# Minibinder edits against Paenibacillus RPN8/RPN11

The target was the JAMM-motif proteasome lid subunit RPN8/RPN11 from Paenibacillus.

Target sequence: MESIAITHQASEQLLTICRAALPKEACGVLVGTAAAEGNPATVTHIHAITNIHEDPLRSFRFHPGEWISVYYGMQKNRQALVGFFHSHPTTSAVPSKRDALGFPASGRQNSYWIISMAGGSAPVVQPYRLDNHTFRPLVLMLA

Starting binder sequence: QEESDEDLERLVSMLEKMAEYRRAMKYKGSERGRVKYKELMRRLMRVIRSLGLDISARSLIKLIRKDVGEGEGDEEFSEDDEELIQEDEEAAAQ

Here is the predicted structure of the unmutated complex.
Amino acid sequence: MESIAITHQASEQLLTICRAALPKEACGVLVGTAAAEGNPATVTHIHAITNIHEDPLRSFRFHPGEWISVYYGMQKNRQALVGFFHSHPTTSAVPSKRDALGFPASGRQNSYWIISMAGGSAPVVQPYRLDNHTFRPLVLMLA
Amino acid sequence: QEESDEDLERLVSMLEKMAEYRRAMKYKGSERGRVKYKELMRRLMRVIRSLGLDISARSLIKLIRKDVGEGEGDEEFSEDDEELIQEDEEAAAQ
Repeated sequence: MESIAITHQASEQLLTICRAALPKEACGVLVGTAAAEGNPATVTHIHAITNIHEDPLRSFRFHPGEWISVYYGMQKNRQALVGFFHSHPTTSAVPSKRDALGFPASGRQNSYWIISMAGGSAPVVQPYRLDNHTFRPLVLMLA
Repeated sequence: QEESDEDLERLVSMLEKMAEYRRAMKYKGSERGRVKYKELMRRLMRVIRSLGLDISARSLIKLIRKDVGEGEGDEEFSEDDEELIQEDEEAAAQ
């Protein structure tokens, strides 16, 4: 079982961002530290990206200028790209076929996190790895 | 349009070099730095357009100003910056 971690503060920020976006899908970038011997990759900072999709209630697309700005900042600060996220305002944290199309293309091993707001006061956060077109669930650890 | 990892690395490298030239221009009064900054910004905007990315010169200038420690927000753009912004807006109108 592959694990990935998020700090308490980053987890609170992630949920705040997703709530504030309702009824639209929130999306963005998860930044922190890369996996090292004995420690999973850990999300320490959340960067919301404006959802510029024409149908933002049901889909997402990153604003490209905001994405490059976040990427540049990560390089400058020697932070790791841990992954990407988007929210499902009314559906479960199960990926759709369209979800992979909304994320930036990459040849690297990113994680893809889905936050379901369908549970109201009990959101579900589920990180995934994308292996050969299949989303594989990861075990989320609170760091 | 999706950009590749190579495209992202290229854009970041150009941004880092632009910040270097802007530091020389702003903090050392380098005329060569000013010329190189403008030249590289124009080249960067051409690359951005060729990749189909909706990123403006204005947003890039703000990013670079922040990186090199100039003011943040809507502070006055220099004549050089306004020239680049206008060129970008004219190119986008084609």

Every structure and binding effect described here was predicted by computation, not measured.

## L63->V

L63->V left predicted binding essentially unchanged. In binder helix 3, leucine and valine both rested against target S69 and Y72, so the shorter side chain appeared sufficient. The starting design remained the parent.

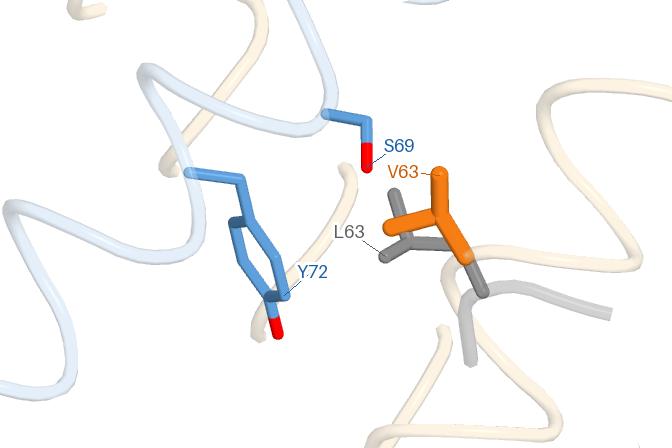
Binder L63->V beside target S69 and Y72, with the old side chain gray, the new one orange and target residues blue. The close-ups each come from a single predicted structure, whose polar contacts are dashed; the description keeps to bonds found in a majority of the models.

## I64->E

The predicted effect of I64->E was strongly negative. I64, in binder helix 3, had only grazed target Y72, and the mutant could not be placed reliably on the target. So slight a contact did not explain the loss, though a charge here may have disturbed the binder's own packing. The edit was dropped.

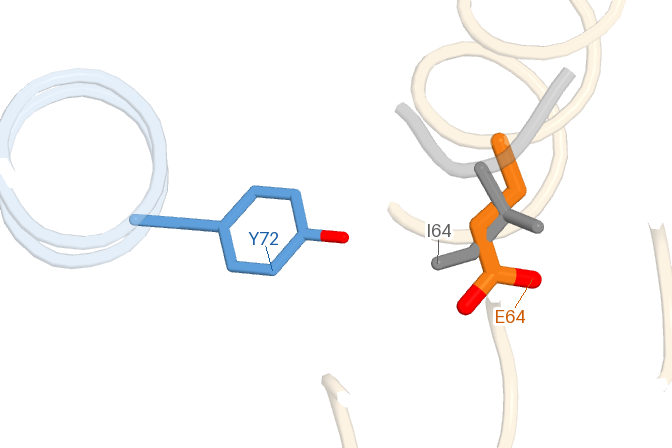
I64->E near target Y72, with the mutant laid onto the parent's pose.

## E2->P

E2->P outperformed the parent in silico. In the binder's N-terminal loop, glutamate had only brushed target A105, whereas proline lay against target I68. Binder D5 also gained a hydrogen bond to target S106. A nonpolar residue probably suited the isoleucine surface better than a charged one. This mutant became the parent.

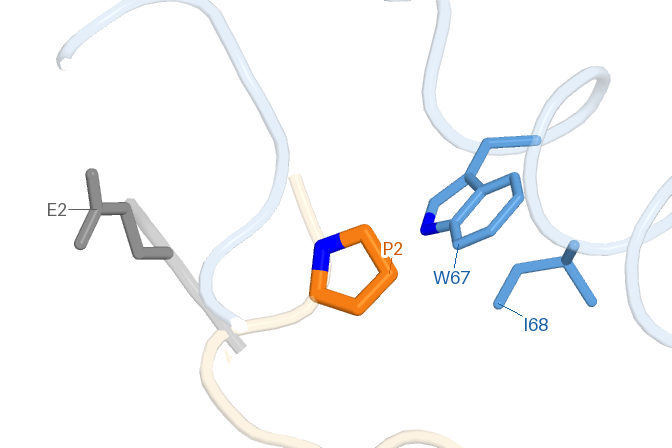
E2->P near target W67 and I68, with the old binder laid onto the new pose.

## P2->L

With P2->L, the modelled interaction held steady. Leucine kept proline's contact with target I68, suggesting that nonpolar contact mattered more here than the rigidity of the proline ring. The parent kept P2.

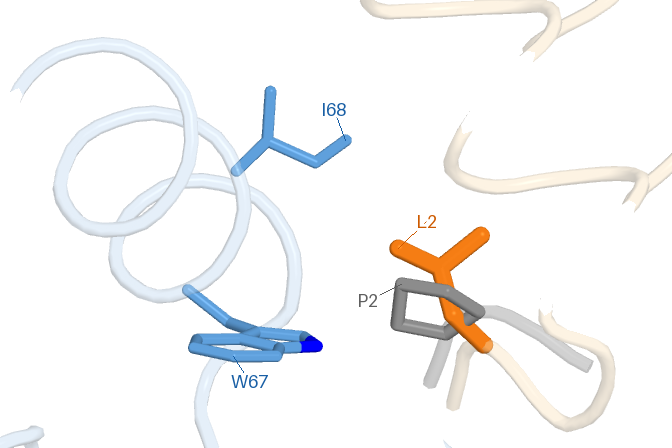
P2->L beside target W67 and I68.

## Q1->I

Q1->I was predicted to bind about as tightly as the parent. At the binder's N-terminus, glutamine had skimmed target R61, F62, P64 and G102 through P104. Isoleucine settled against target F62 and P104, but binder D5 lost its hydrogen bond to target S106, possibly offsetting the gain. The edit was not kept.

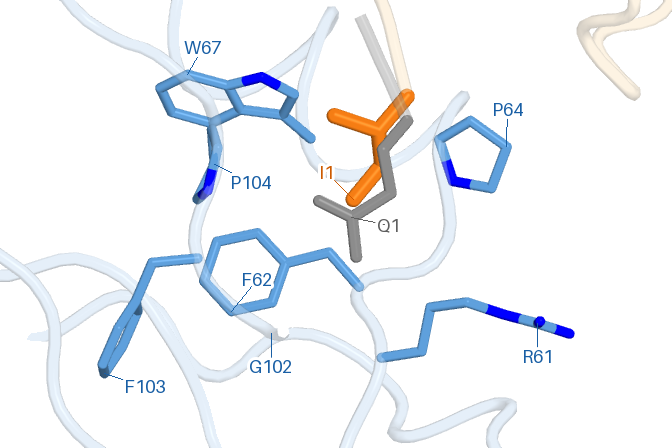
Q1->I among target R61, F62, P64, W67, G102, F103 and P104.

## Q1->Y

The predicted effect of Q1->Y was neutral. Tyrosine replaced glutamine's glancing contacts with packing against target R61, F62, F103 and P104, and hydrogen-bonded to the target backbone at F62 and G102. Binder E9 gained a salt bridge with target R108, while the bond from binder D5 to target S106 again disappeared. A richer set of contacts did not by itself improve the prediction, and Q1 stayed.

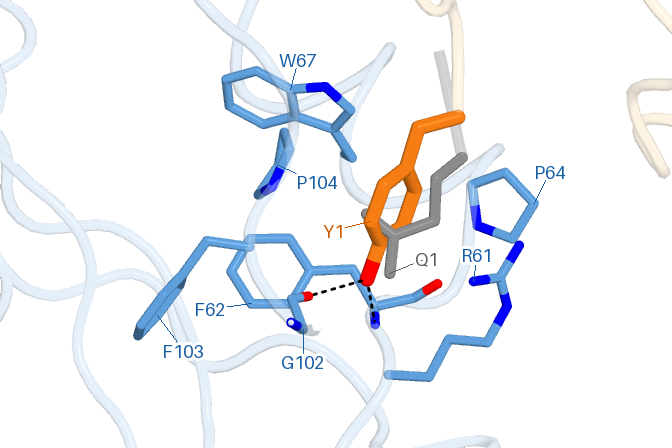
Q1->Y with target residues including R61, F62, G102, F103 and P104.

## D5->S

D5->S performed on a par with the parent in silico. In binder helix 1, aspartate had lain against target S106 and hydrogen-bonded to it and to the backbone of target G107. Serine kept only the packing, while binder E9 gained contact with target Y71. The aspartate's hydrogen bonds seemed to offer little net benefit, as is common where water competes for them. The parent was unchanged.

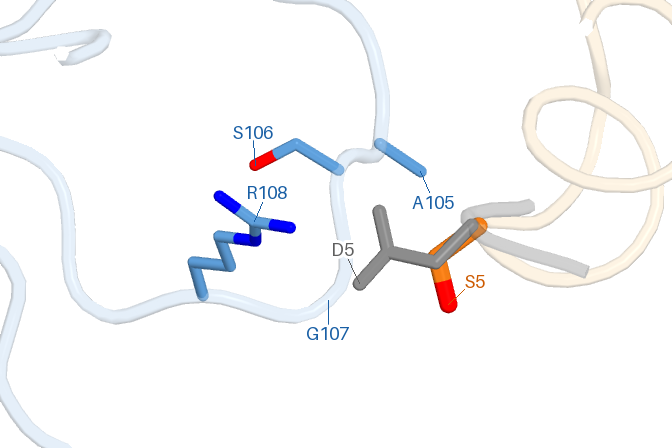
D5->S beside target A105, S106, G107 and R108.

## D5->M

The modelled interaction got stronger with D5->M. Methionine gave up aspartate's hydrogen bonds, lay against target Y71 and S106, and formed a backbone-to-backbone hydrogen bond with target A105. Binder E9 also met target Y71, but it had done so in the serine mutant without benefit. The gain therefore more likely came from a flexible, nonpolar side chain reaching the aromatic ring, along with the backbone bond. M5 was carried forward.

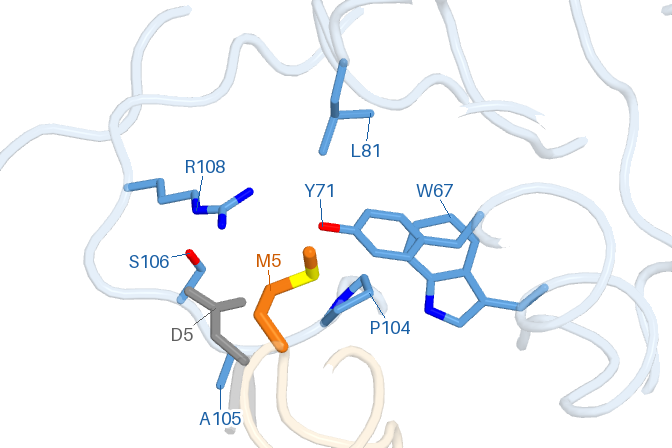
D5->M among target W67, Y71, L81, P104, A105, S106 and R108.

## I55->Y

I55->Y underperformed the parent in silico by a wide margin. From a binder loop, isoleucine had covered P64, G65 and I68 on a target helix. Tyrosine kept the G65 and I68 contacts and hydrogen-bonded to target S69, but left P64, and the binder shifted. Binder L11 and L53 picked up target I68 and P64, respectively, while binder E9 lost a hydrogen bond to target Y71. The ring was probably too bulky for the original fit, and I55 was retained.

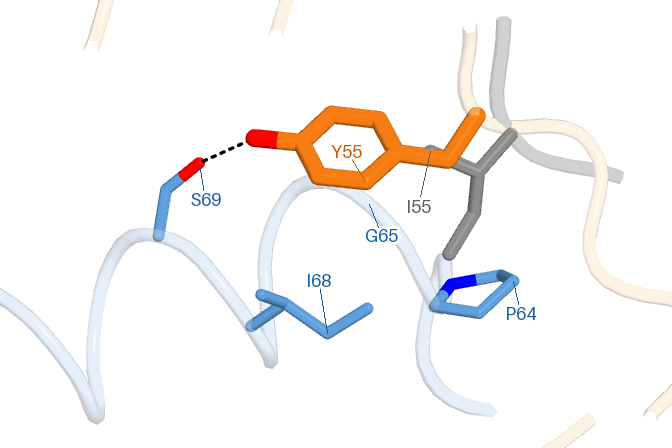
I55->Y against target P64, G65, I68 and S69.

## D67->Q

D67->Q was predicted to bind far more weakly. In binder helix 3, aspartate had sat against target Y72 and K76, hydrogen-bonding to the tyrosine and forming a salt bridge with the lysine. The mutant gave no dependable bound arrangement, so its contacts could not be read. Loss of the negative charge was a plausible cause, since glutamine cannot form that salt bridge. The edit was discarded.

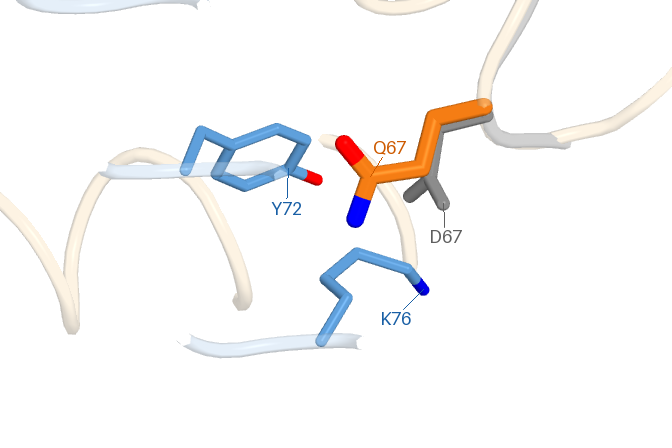
D67->Q near target Y72 and K76, with the mutant laid onto the parent's pose.

## V12->M

V12->M made the modelled interaction much weaker. Valine in binder helix 1 had nestled against target Y71 and Y72. Methionine reached target I68 as well, but the binder moved. Binder M5 lost its backbone bond to target A105, and binder L8 and E9 lost their contacts with target I68 and Y71, respectively. The longer side chain apparently levered the helix out of position, and V12 stayed.

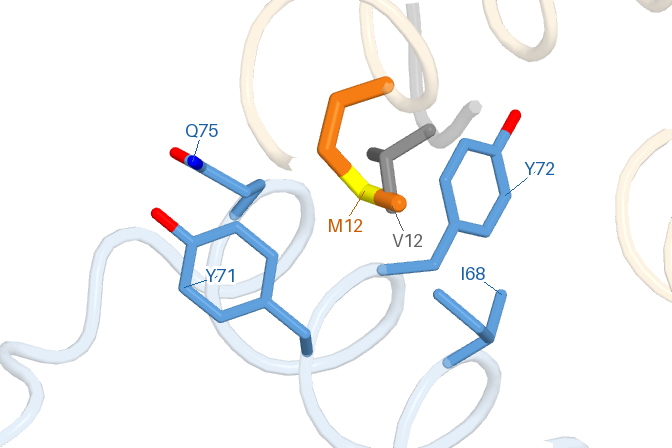
V12->M beside target I68, Y71, Y72 and Q75.

## L8->V

L8->V had a positive predicted effect. In binder helix 1, valine touched target W67, I68 and Y71, just as leucine had. The gains lay elsewhere: binder P2 met target G102 and F103, and binder L11 met target I68. The smaller side chain may have let neighboring residues settle closer to the target. This mutant became the parent.

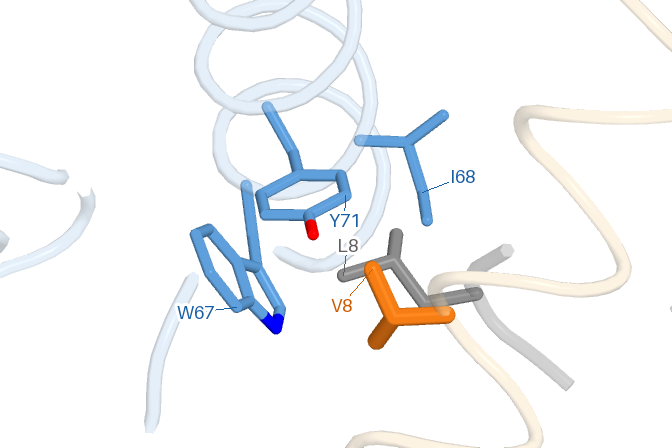
L8->V against target W67, I68 and Y71.

## A19->K

In silico, A19->K severely underperformed the parent. Alanine in binder helix 1 had made only marginal contact with target Y72, and no trustworthy complex emerged for the mutant. Lysine might have crowded that tyrosine or been repelled by nearby target K76, but the contacts could not settle this. The parent kept A19.

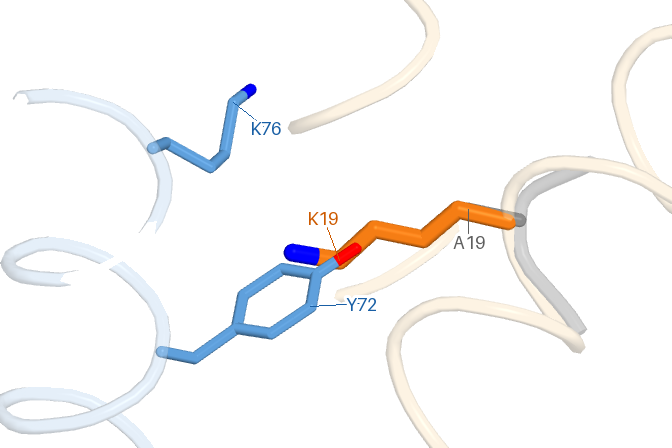
A19->K near target Y72 and K76, with the mutant laid onto the parent's pose.

## E16->L

E16->L was predicted to bind more tightly. Both side chains lay against target Y72 from binder helix 1, but leucine presumably offered the ring a better nonpolar surface without bringing a charge to the interface. Binder V12 gained contacts with target I68 and Q75, while binder P2 lost its contact with target G102. L16 was carried forward.

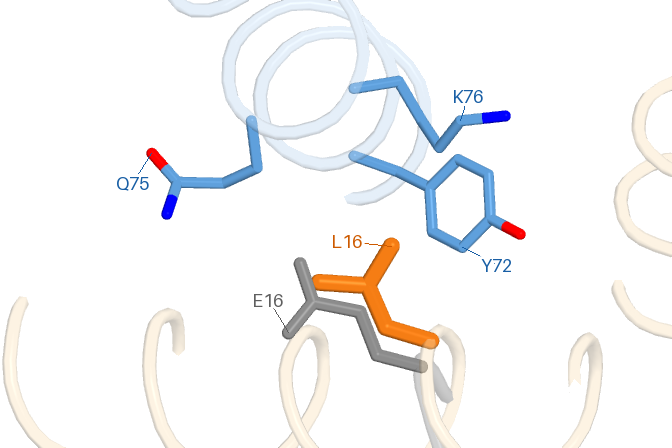
E16->L beside target Y72, Q75 and K76.

## M5->F

For M5->F, the predicted effect was negative. In this parent, methionine touched target W67, Y71, P104 and S106. Phenylalanine traded P104 for target L81 and R108, keeping the other contacts and the backbone bond to target A105. The rigid ring may have fitted between the target's helix and loop less well than the flexible chain did. M5 was retained.

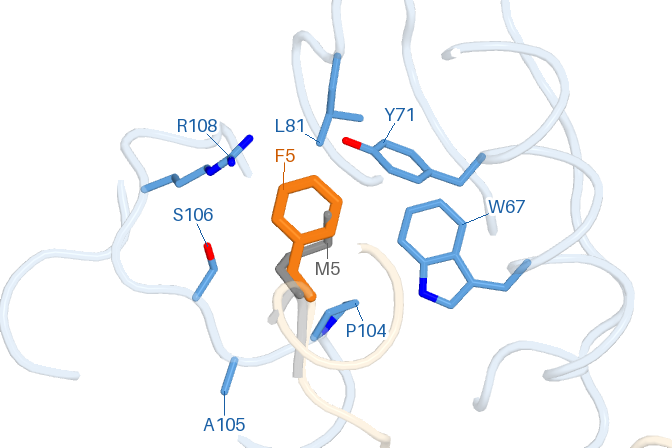
M5->F among target W67, Y71, L81, P104, A105, S106 and R108.

## D67->W

The modelled interaction became far weaker with D67->W. Tryptophan still leaned on target Y72, but lost the hydrogen bond to it and both the packing and salt bridge with target K76. Binder E3, V8 and L63 also parted from target W67, I68 and Y72, respectively, although binder L53 gained target P64. Together with the glutamine mutant, this suggested a need for a short, negatively charged side chain. The edit was dropped.

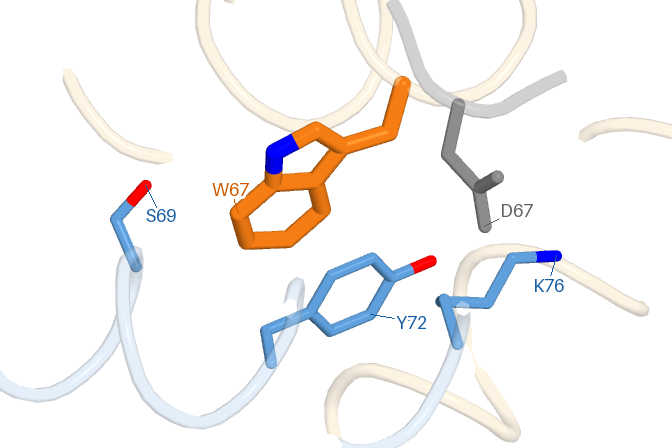
D67->W beside target S69, Y72 and K76.

## E2->P/D5->M/L8->V/E16->L

The best design overall carried E2->P/D5->M/L8->V/E16->L. It far outperformed the starting binder in silico, and its interface was predicted with confidence.

Final binder sequence: QPESMEDVERLVSMLLKMAEYRRAMKYKGSERGRVKYKELMRRLMRVIRSLGLDISARSLIKLIRKDVGEGEGDEEFSEDDEELIQEDEEAAAQ

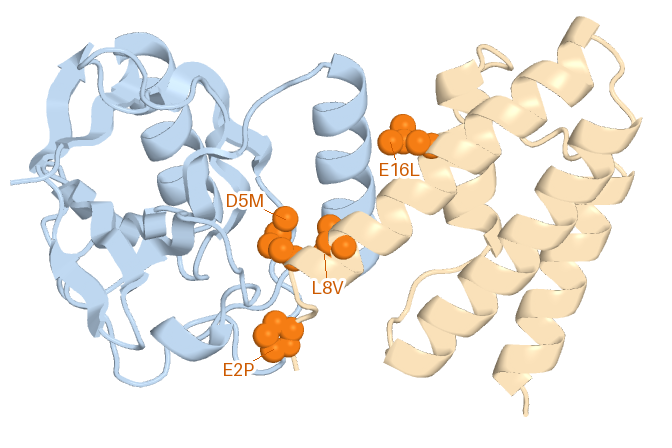
The final complex, with the target pale blue, the binder pale orange and side chains that differ from the start as orange spheres.

## What the predictions favored

The predictions favored nonpolar coverage of the target helix bearing W67, I68, Y71 and Y72. Binder helix 1 supplied most of it, with flexible methionine at 5, compact valines at 8 and 12, and leucines at 11, 15 and 16. Binder M5 also linked that surface to the target loop around A105. At the edges, binder E3 hydrogen-bonded to target W67 and binder E9 lay against target Y71.

Elsewhere on the binder, the models favored isoleucine at 55 over target P64 and G65, leucine or valine at 63, and aspartate at 67 to pair with target Y72 and K76. Proline or leucine suited binder position 2, although P2 was not among the final design's main contacts. Position 1 was indifferent to the edits tried.

The binder changes to avoid were added bulk at 12 or 55, phenylalanine in place of M5, lysine at 19, glutamate at 64, and larger, uncharged replacements for D67. Nonpolar side chains appeared to help predicted binding when their size suited the space, and extra contacts alone were a poor guide.